A tryptophan on a helix near the target's C-terminus marked this site, with a run of leucines beyond it along the same helix and, nearby, an N-terminal helix bearing aromatic and acidic side chains. The target was a GSKIP domain-containing protein from Pichia, and the binder was a nanobody.

Target sequence: MSEVFCLKEYQFIVDNYTKLKYLEPLITKIELVKSDHSSSHLKVTWIEQVSERVFVDHEGWYVNPSEKYPTFEALAMKRSGGYHVKWGEALTERLNELDQLESD

Starting nanobody sequence: QVQLQESGGGLVAAGGSLRLSCAASGNTFGISLMGWYRQAPGKERELVASIANFDTTRYADSVKGRFTISRDNAKNTVYLAMASLKPEDTAVYYCAALKVPILTSRHPGTEATAYWGQGTQVTVSS

Structure prediction before any mutation:
């Protein structure tokens, strides 16, 4: 609800999509847009090369406030068919990484 | 705290079929991916098929068109239907599951965790 809460959530998403290798192919670009005059948001460029303004509040993540999703991932699945298609590949890569680290 | 139990392995003639099952028990909430890997003697463990939350599936090229992965969420069970089996499919088949944290600063999850079954032998005779 507070601006501090929203900024923390936005920054957490940016940090993870910047740092975690398995998430990197899912989204072309993601930026935190801070504003003194309006609500801060994420500017997300999907792999379809379409950019959208993404918001969060206590009810969830949204592009349209009439349709909110409980997680950023759930919103992304709805907004980007390419994200949906690549999601299984991303999780499989993460499992392969963990297999390599946890082999006896 | 997830336990995976494979079943359905065995000896089968080339051209035959088998159906593997993997039942998950314990703390199964939040499993994001389940799948099958296999390891033949002297080879690296390799992906065979996987099924993610949101129902995305993936197959190794060597099994496409012959193997089908499916899931019964009510039973926390994943299946691998294997048809047109070849001697090259001979391996120990392992069930795997992955939990990934939900990306939120309010409830930061633990790091992603992988779980593995003990394996079931599939032997395809020529």
């Amino acid at each position: 609800m507070s601006e501090v809460f929203c900024l923390k959530e936005y920054q957490f998403i940016v940090d993870n999509y910047t740092k975690l290798k398995y998430l990197e192919p899912l989204i072309t670009k993601i930026e935190l847009v801070k504003s003194d005059h309006s609500s801060s948001h994420l500017k997300v460029t999907w792999i379809e090369q379409v950019s959208e303004r993404v918001f969060v509040d206590h009810e969830g993540w949204y592009v349209n406030p009439s349709e909110k999703y409980p997680t950023f991932e759930a919103l992304a699945m709805k907004r980007s068919g390419g994200y949906h298609v690549k999601w299984g590949e991303a999780l499989t890569e993460r499992l392969n990484e963990l297999d390599q680290l946890e082999s006896d | 705290q997830v336990q995976l139990q494979e079943s359905g392995g065995g000896l089968v003639a080339a051209g035959g079929s088998l159906r593997l099952s993997c039942a998950a028990s314990g703390n199964t909430f939040g499993i994001s991916l389940m799948g099958w890997y296999r390891q033949a003697p002297g080879k690296e463990r390799e992906l065979v098929a996987s099924i993610a939350n949101f129902d995305t599936t993936r197959y190794a090229d060597s099994v496409k068109g012959r193997f089908t992965i499916s899931r019964d969420n009510a039973k926390n069970t994943v299946y691998l239907a294997m048809a047109s089996l070849k001697p090259e499919d001979t391996a120990v088949y392992y069930c795997a599951a992955l939990k990934v944290p939900i990306l939120t600063s309010r409830h930061p999850g633990t790091e992603a965790t992988a779980y593995w079954g003990q394996g079931t032998q599939v032997t395809v005779s020529s």

All structures here were predicted, and every change in binding was computed from them rather than measured. Residue numbers run sequentially along each chain and follow no antibody scheme.

In the starting model, the binder's CDR2 met the tryptophan, W87, with N53 hydrogen bonding to it and F54 resting on the target's M77. Binder residues from CDR1, CDR3 and the framework covered the target's L91 and L95, while the middle of CDR3 reached across to its F5, E9 and F12. Each candidate was built from, and compared with, the best design up to that point, called the working design.

The first candidate was R58Q+A96R. In CDR2, R58 had lain against the target's E89, and A96, at the base of CDR3, had only grazed the target's L95. The pair came out ahead in the prediction and became the working design. Q58 still met E89 and added hydrogen bonds to the target's T92 and the backbone of G88, while R96 lay along L95 and formed a salt bridge with the target's D99. Elsewhere, the binder's S32 settled onto L91, and its framework residues Y37, R45 and L47 lost their respective links to N96, D99 and T92. The new polar contacts may have outweighed those losses, though neither substitution was tested alone.

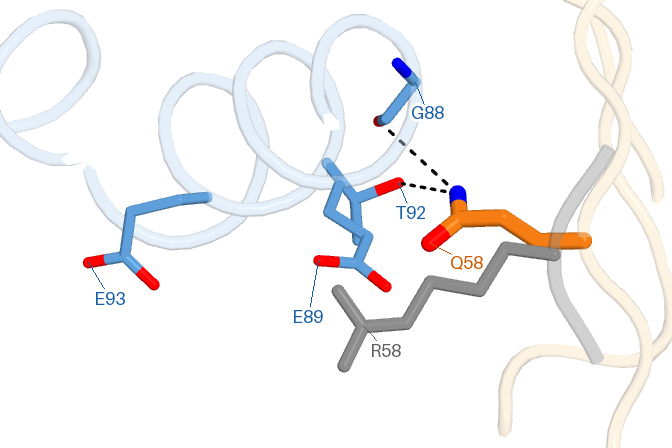
R58Q, with the old side chain in gray, the new one in orange and the target's G88, E89, T92 and E93 in blue. Throughout, dashed lines are the polar contacts of just the one model drawn; only those that persist from model to model count as bonds in the text.

R106K exchanged one positive side chain for another in CDR3, where the arginine had rested on the target's F5. The result was a predicted loss, and the arginine stayed. Lysine also reached F5, but the binder's L103 lost a backbone hydrogen bond to the target's E73. Since the charge was unchanged, the shape of the side chain and its effect on how the loop sat were the likelier cause.

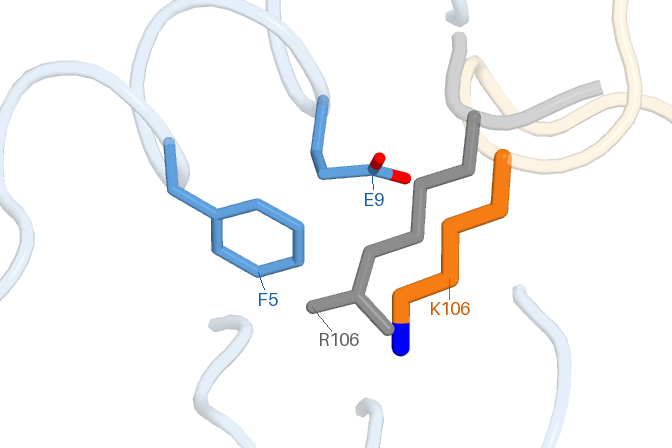
R106K beside the target's F5 and E9.

F54Y+R106G altered both CDR2 and CDR3. F54 had been nestled against the target's A74, M77 and W87, with a backbone hydrogen bond to H84, and R106 had leaned on F5. This candidate came out behind in the prediction and was dropped. Y54 held on to M77, W87 and H84 but not A74, and G106 merely brushed the target's E9. The binder's I102 also left T71, and its T104 no longer bonded to E9. Removing the side chain at 106 plausibly loosened that stretch of CDR3, although the tyrosine's share could not be separated.

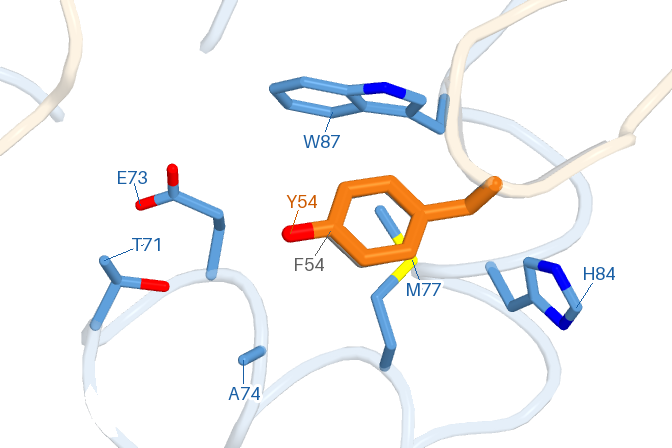
F54Y among target residues including A74, M77, H84 and W87.

In F54L+E111N, the ring that sat against the target's A74, M77 and W87 became a branched aliphatic group, and a CDR3 glutamate that had scarcely reached the target's R94 became neutral. A large predicted loss followed, so neither substitution was kept. The model could not place this binder with confidence, leaving no new contacts to read. Loss of the ring was a reasonable suspect, given how little E111 had touched.

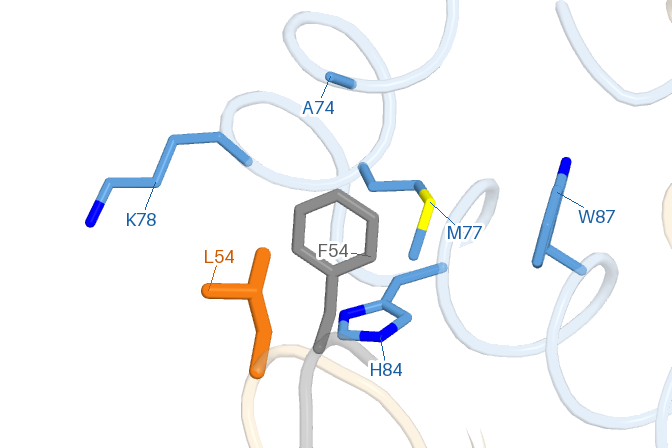
F54L with the target's A74, M77, K78, H84 and W87.

P108A replaced a CDR3 proline that had sat against the target's F12. It fell behind the working design in the prediction, and proline was retained. The alanine made no lasting contact with the target. Proline rings pack well on aromatic faces and also restrict the backbone, so the substitution may have cost both a contact and some loop rigidity.

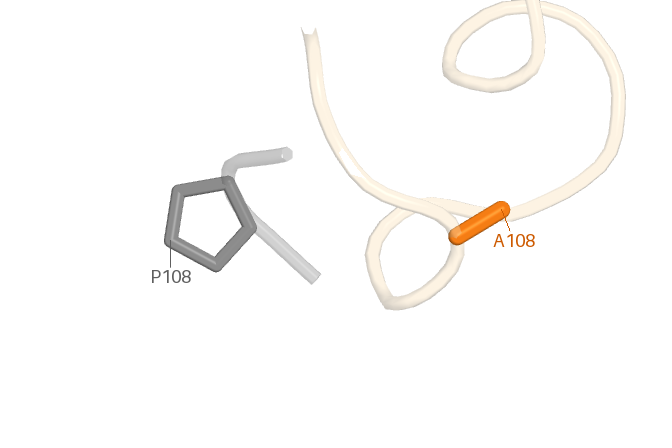
P108A, with the old binder laid onto the new pose and no target residue near enough to draw.

Q58I+R106M put hydrophobic side chains in place of polar ones. Q58 had touched the target's E89 and hydrogen bonded to T92 and the G88 backbone, while R106 had covered the target's F5. The prediction came out about level, and the working design stood. I58 lay against G88 and E89 without the hydrogen bonds, and M106 kept the contact with F5. Unless opposing effects cancelled, this suggested that packing could stand in for the polar bonds at 58, and that position 106 did not require a charge.

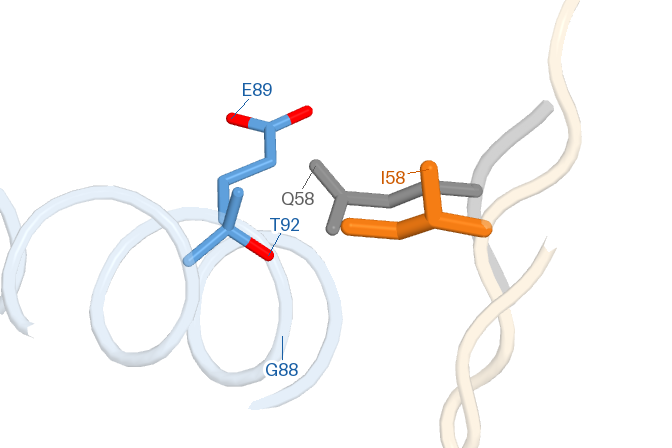
Q58I next to the target's G88, E89 and T92.

T56Q lengthened a CDR2 residue that had contacted the target's H84 and hydrogen bonded to the backbone of G88. It brought a predicted gain and was carried forward. Q56 bonded to the backbone of H84 instead and lay against both H84 and W87. The binder's F54 gave up its own backbone bond to H84, and its L103 stopped packing against E73. Glutamine's extra reach probably let it cover part of the tryptophan while still finding a polar partner on the helix.

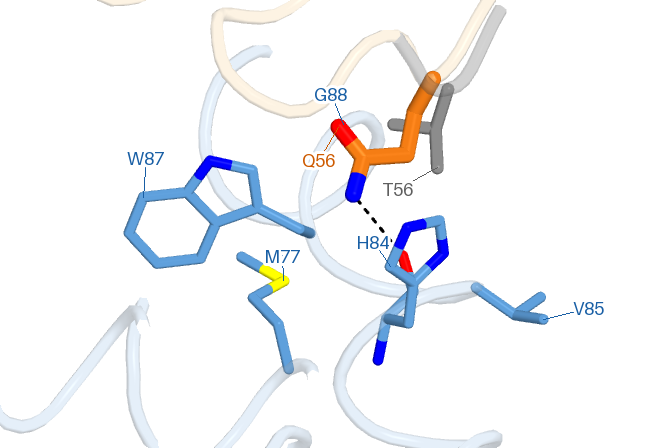
T56Q with the target's M77, H84, V85, W87 and G88.

L33Y+F54M+L98F changed a hydrophobic residue in each CDR. On the target, L33 had touched L91, F54 had touched A74, M77 and W87, and the binder's L98 had spanned L91 and L95. The candidate came out far behind in the prediction and was set aside. No reliable pose emerged. Larger rings may have crowded the target's leucines, or methionine may have filled the space beside W87 poorly, but the combination could not distinguish these possibilities.

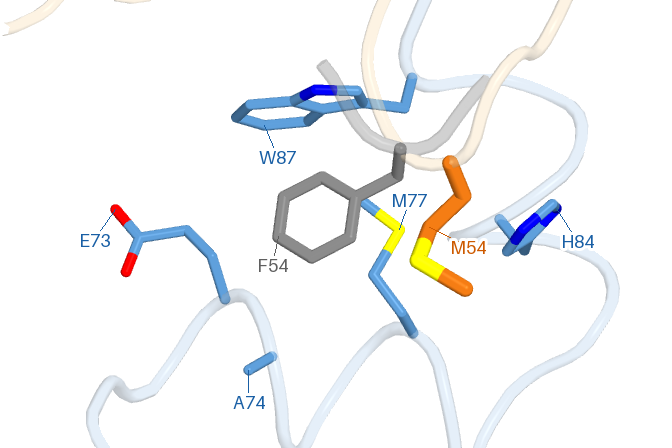
F54M, laid onto the earlier design's pose, near the target's A74, M77, H84 and W87.

Q58V placed a short, branched side chain where glutamine had engaged the target's G88, E89 and T92. This was a predicted loss, and glutamine remained. V58 touched only E89. Isoleucine had also lacked the hydrogen bonds, yet had still reached G88 in a candidate that held level, so valine was perhaps too short to make up for them through packing.

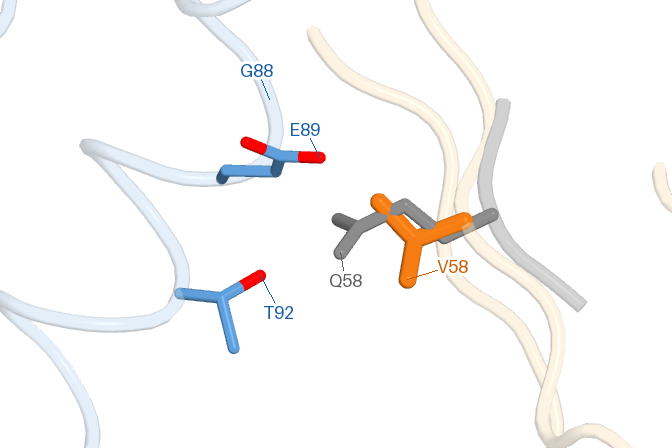
Q58V facing the target's G88, E89 and T92.

Q58K+R96H+A112W ran along the target's C-terminal helix. Q58 had bonded to G88 and T92, R96 had lain on L95 and paired with D99, and A112 in CDR3 had sat against R94. The predicted loss was large, and the working design was unchanged. The binder's placement was too uncertain to assign contacts. Histidine, shorter and mostly uncharged, would be unlikely to preserve the salt bridge, and tryptophan might not fit where alanine had, but no single substitution could be blamed.

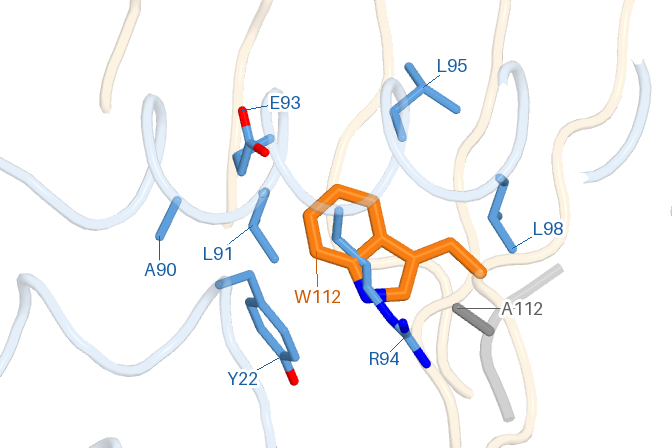
A112W, laid onto the earlier design's pose, with target residues including Y22, L91, R94 and L98.

F54Y+G109N+T110E combined the tyrosine with substitutions in CDR3. F54 had contacted the target's A74, M77 and W87, G109 had had no regular partner, and T110 had touched the target's L20 and made a backbone hydrogen bond to R94. The candidate came out ahead in the prediction, and all its substitutions entered the working design. Y54 rested on M77 and W87, neither N109 nor E110 held a steady contact, and the binder's S105 gained packing against E9. These contacts did not readily explain the gain, though an indirect effect on the shape of CDR3 was possible. Tyrosine had now appeared in both a gain and a loss, suggesting that its companions mattered.

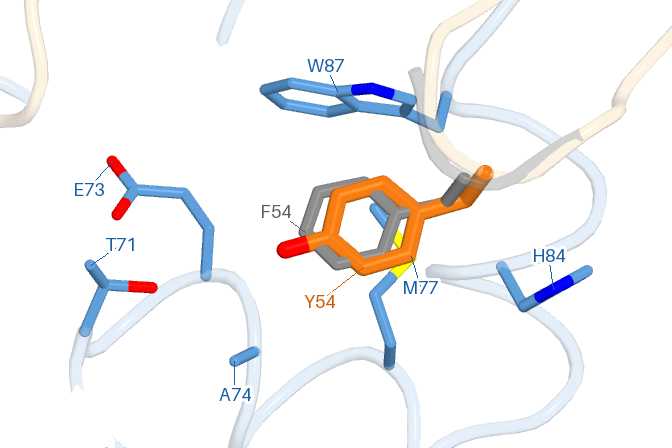
F54Y surrounded by the target's T71, E73, A74, M77, H84 and W87.

Y54W enlarged the ring that lay on the target's M77 and W87. The prediction was essentially unchanged, so tyrosine was kept. W54 preserved those contacts and reached A74, and the binder's L103 regained a backbone hydrogen bond to E73. The position appeared to accept different aromatic rings without rewarding extra size.

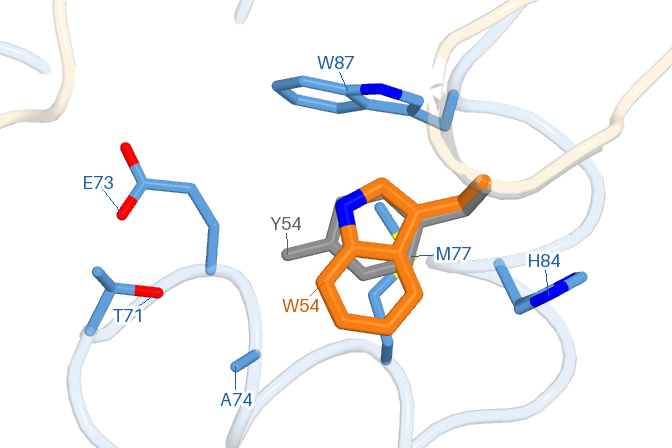
Y54W alongside target residues including E73, A74, M77 and W87.

S32V+Q56Y changed a CDR1 serine that had touched the target's L91, together with the glutamine that had bonded to the H84 backbone and covered H84 and W87. It landed far behind in the prediction and was discarded. V32 still met L91, but Y56 lay only on G88. Although the binder's Y54 picked up a backbone bond to H84, its Q58 lost hold of G88 and E89, and its I102 left T71. The pattern pointed to the rigid ring at 56 displacing CDR2, without excluding a cost from the valine.

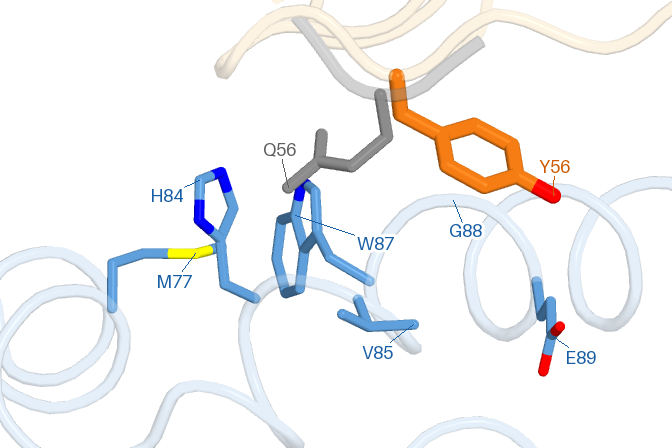
Q56Y near target residues including H84, W87, G88 and E89.

L103G removed the CDR3 side chain that had been seated among the target's F12, N16 and Y17. The outcome was a large predicted loss, and leucine stayed. Glycine only skimmed the target's T71, and its neighbours let go too: the binder's I102 lost T71, T104 its hydrogen bond to E9, and S105 its contact with K8. Leucine probably anchored this segment in an aromatic patch, whereas glycine left the patch uncovered and the loop more flexible.

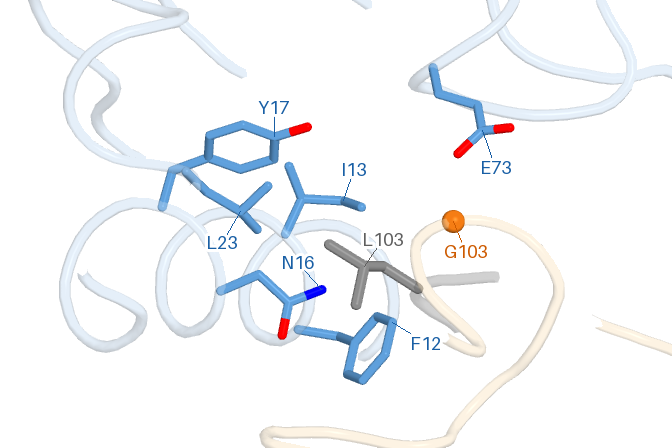
L103G with the target's F12, I13, N16, Y17, L23 and E73.

A52F introduced a ring in CDR2 where alanine had made only glancing contact with the target's W87, G88 and L91. The prediction put it far behind the working design, and it was not adopted. F52 did press on G88 and L91, but the binder's Q56 came off W87, and Q58 lost both its bond to the G88 backbone and its contact with E89. A glycine on a helix lets a partner approach closely, and the phenyl ring likely wedged CDR2 away from that surface.

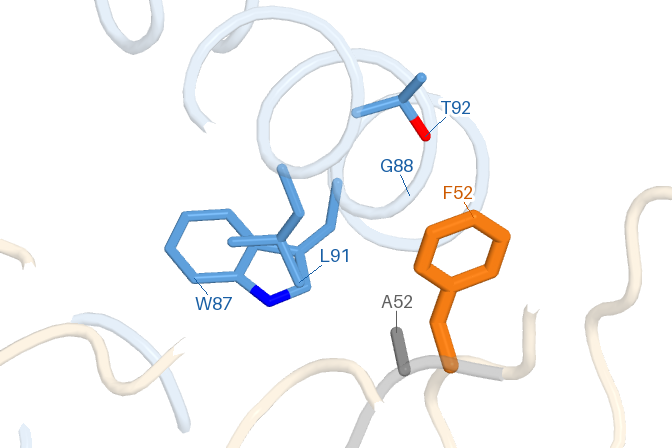
A52F opposite the target's W87, G88, L91 and T92.

L103F+R106K altered the loop facing the target's N-terminal helix. L103 had sat among F12, N16 and Y17, and R106, in this working design, had both rested on F5 and formed a salt bridge with E9. The pair gave a predicted loss and was left out. F103 kept the leucine's partners, added I13 and E73, and made backbone hydrogen bonds to the target's W61, F72 and E73. The binder's Y54 also reached A74, and its V100 reached Y22. However, K106 hardly met F5 or E9, and the binder's S105 no longer packed against K8, E9 or F12. The new contacts apparently did not repay the looser fit on that helix. Because R106K had lost on its own earlier, the effect of phenylalanine remained open.

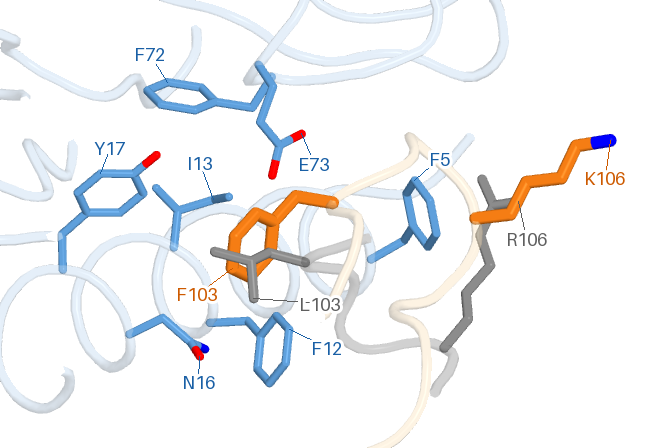
L103F+R106K with target residues including F5, F12, N16, Y17 and E73.

The best design overall carried F54Y+T56Q+R58Q+A96R+G109N+T110E. It came out far ahead of the starting nanobody in the prediction, and its interface was modelled with confidence.

Final nanobody sequence: QVQLQESGGGLVAAGGSLRLSCAASGNTFGISLMGWYRQAPGKERELVASIANYDQTQYADSVKGRFTISRDNAKNTVYLAMASLKPEDTAVYYCRALKVPILTSRHPNEEATAYWGQGTQVTVSS

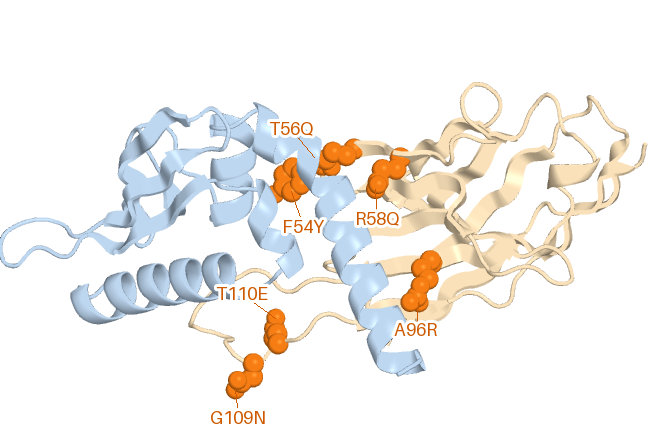
The whole final complex, with the target in pale blue, the binder in pale orange and the side chains that differ from the start as orange spheres.

Around the target's W87, the predictions favored a close-fitting CDR2: a small residue at 52, an aromatic ring at 54 against M77 and W87, and glutamines at 56 and 58 that reached the helix backbone, with N53 bonding to the tryptophan. Isoleucine at 58 appeared tolerable in a paired substitution, whereas valine fell behind. Farther along that helix, the best design covered the target's L91 and L95 with leucines at binder positions 33 and 98 and met D99 with an arginine at 96. On the N-terminal helix, the predictions favored a hydrophobic anchor at binder position 103, proline at 108 against F12, and arginine over lysine at 106, where methionine also seemed acceptable, while T104 and S105 supplied hydrogen bonds to the target's E9.

The clearest things to avoid were a bulky ring at binder position 52 and removal of the side chain at 103. Tyrosine at 56, non-aromatic residues at 54, rings at 33, 98 or 112, and lysine at 58 with histidine at 96 all accompanied large predicted losses, but only in combinations, so each remained a suspect rather than an established cause.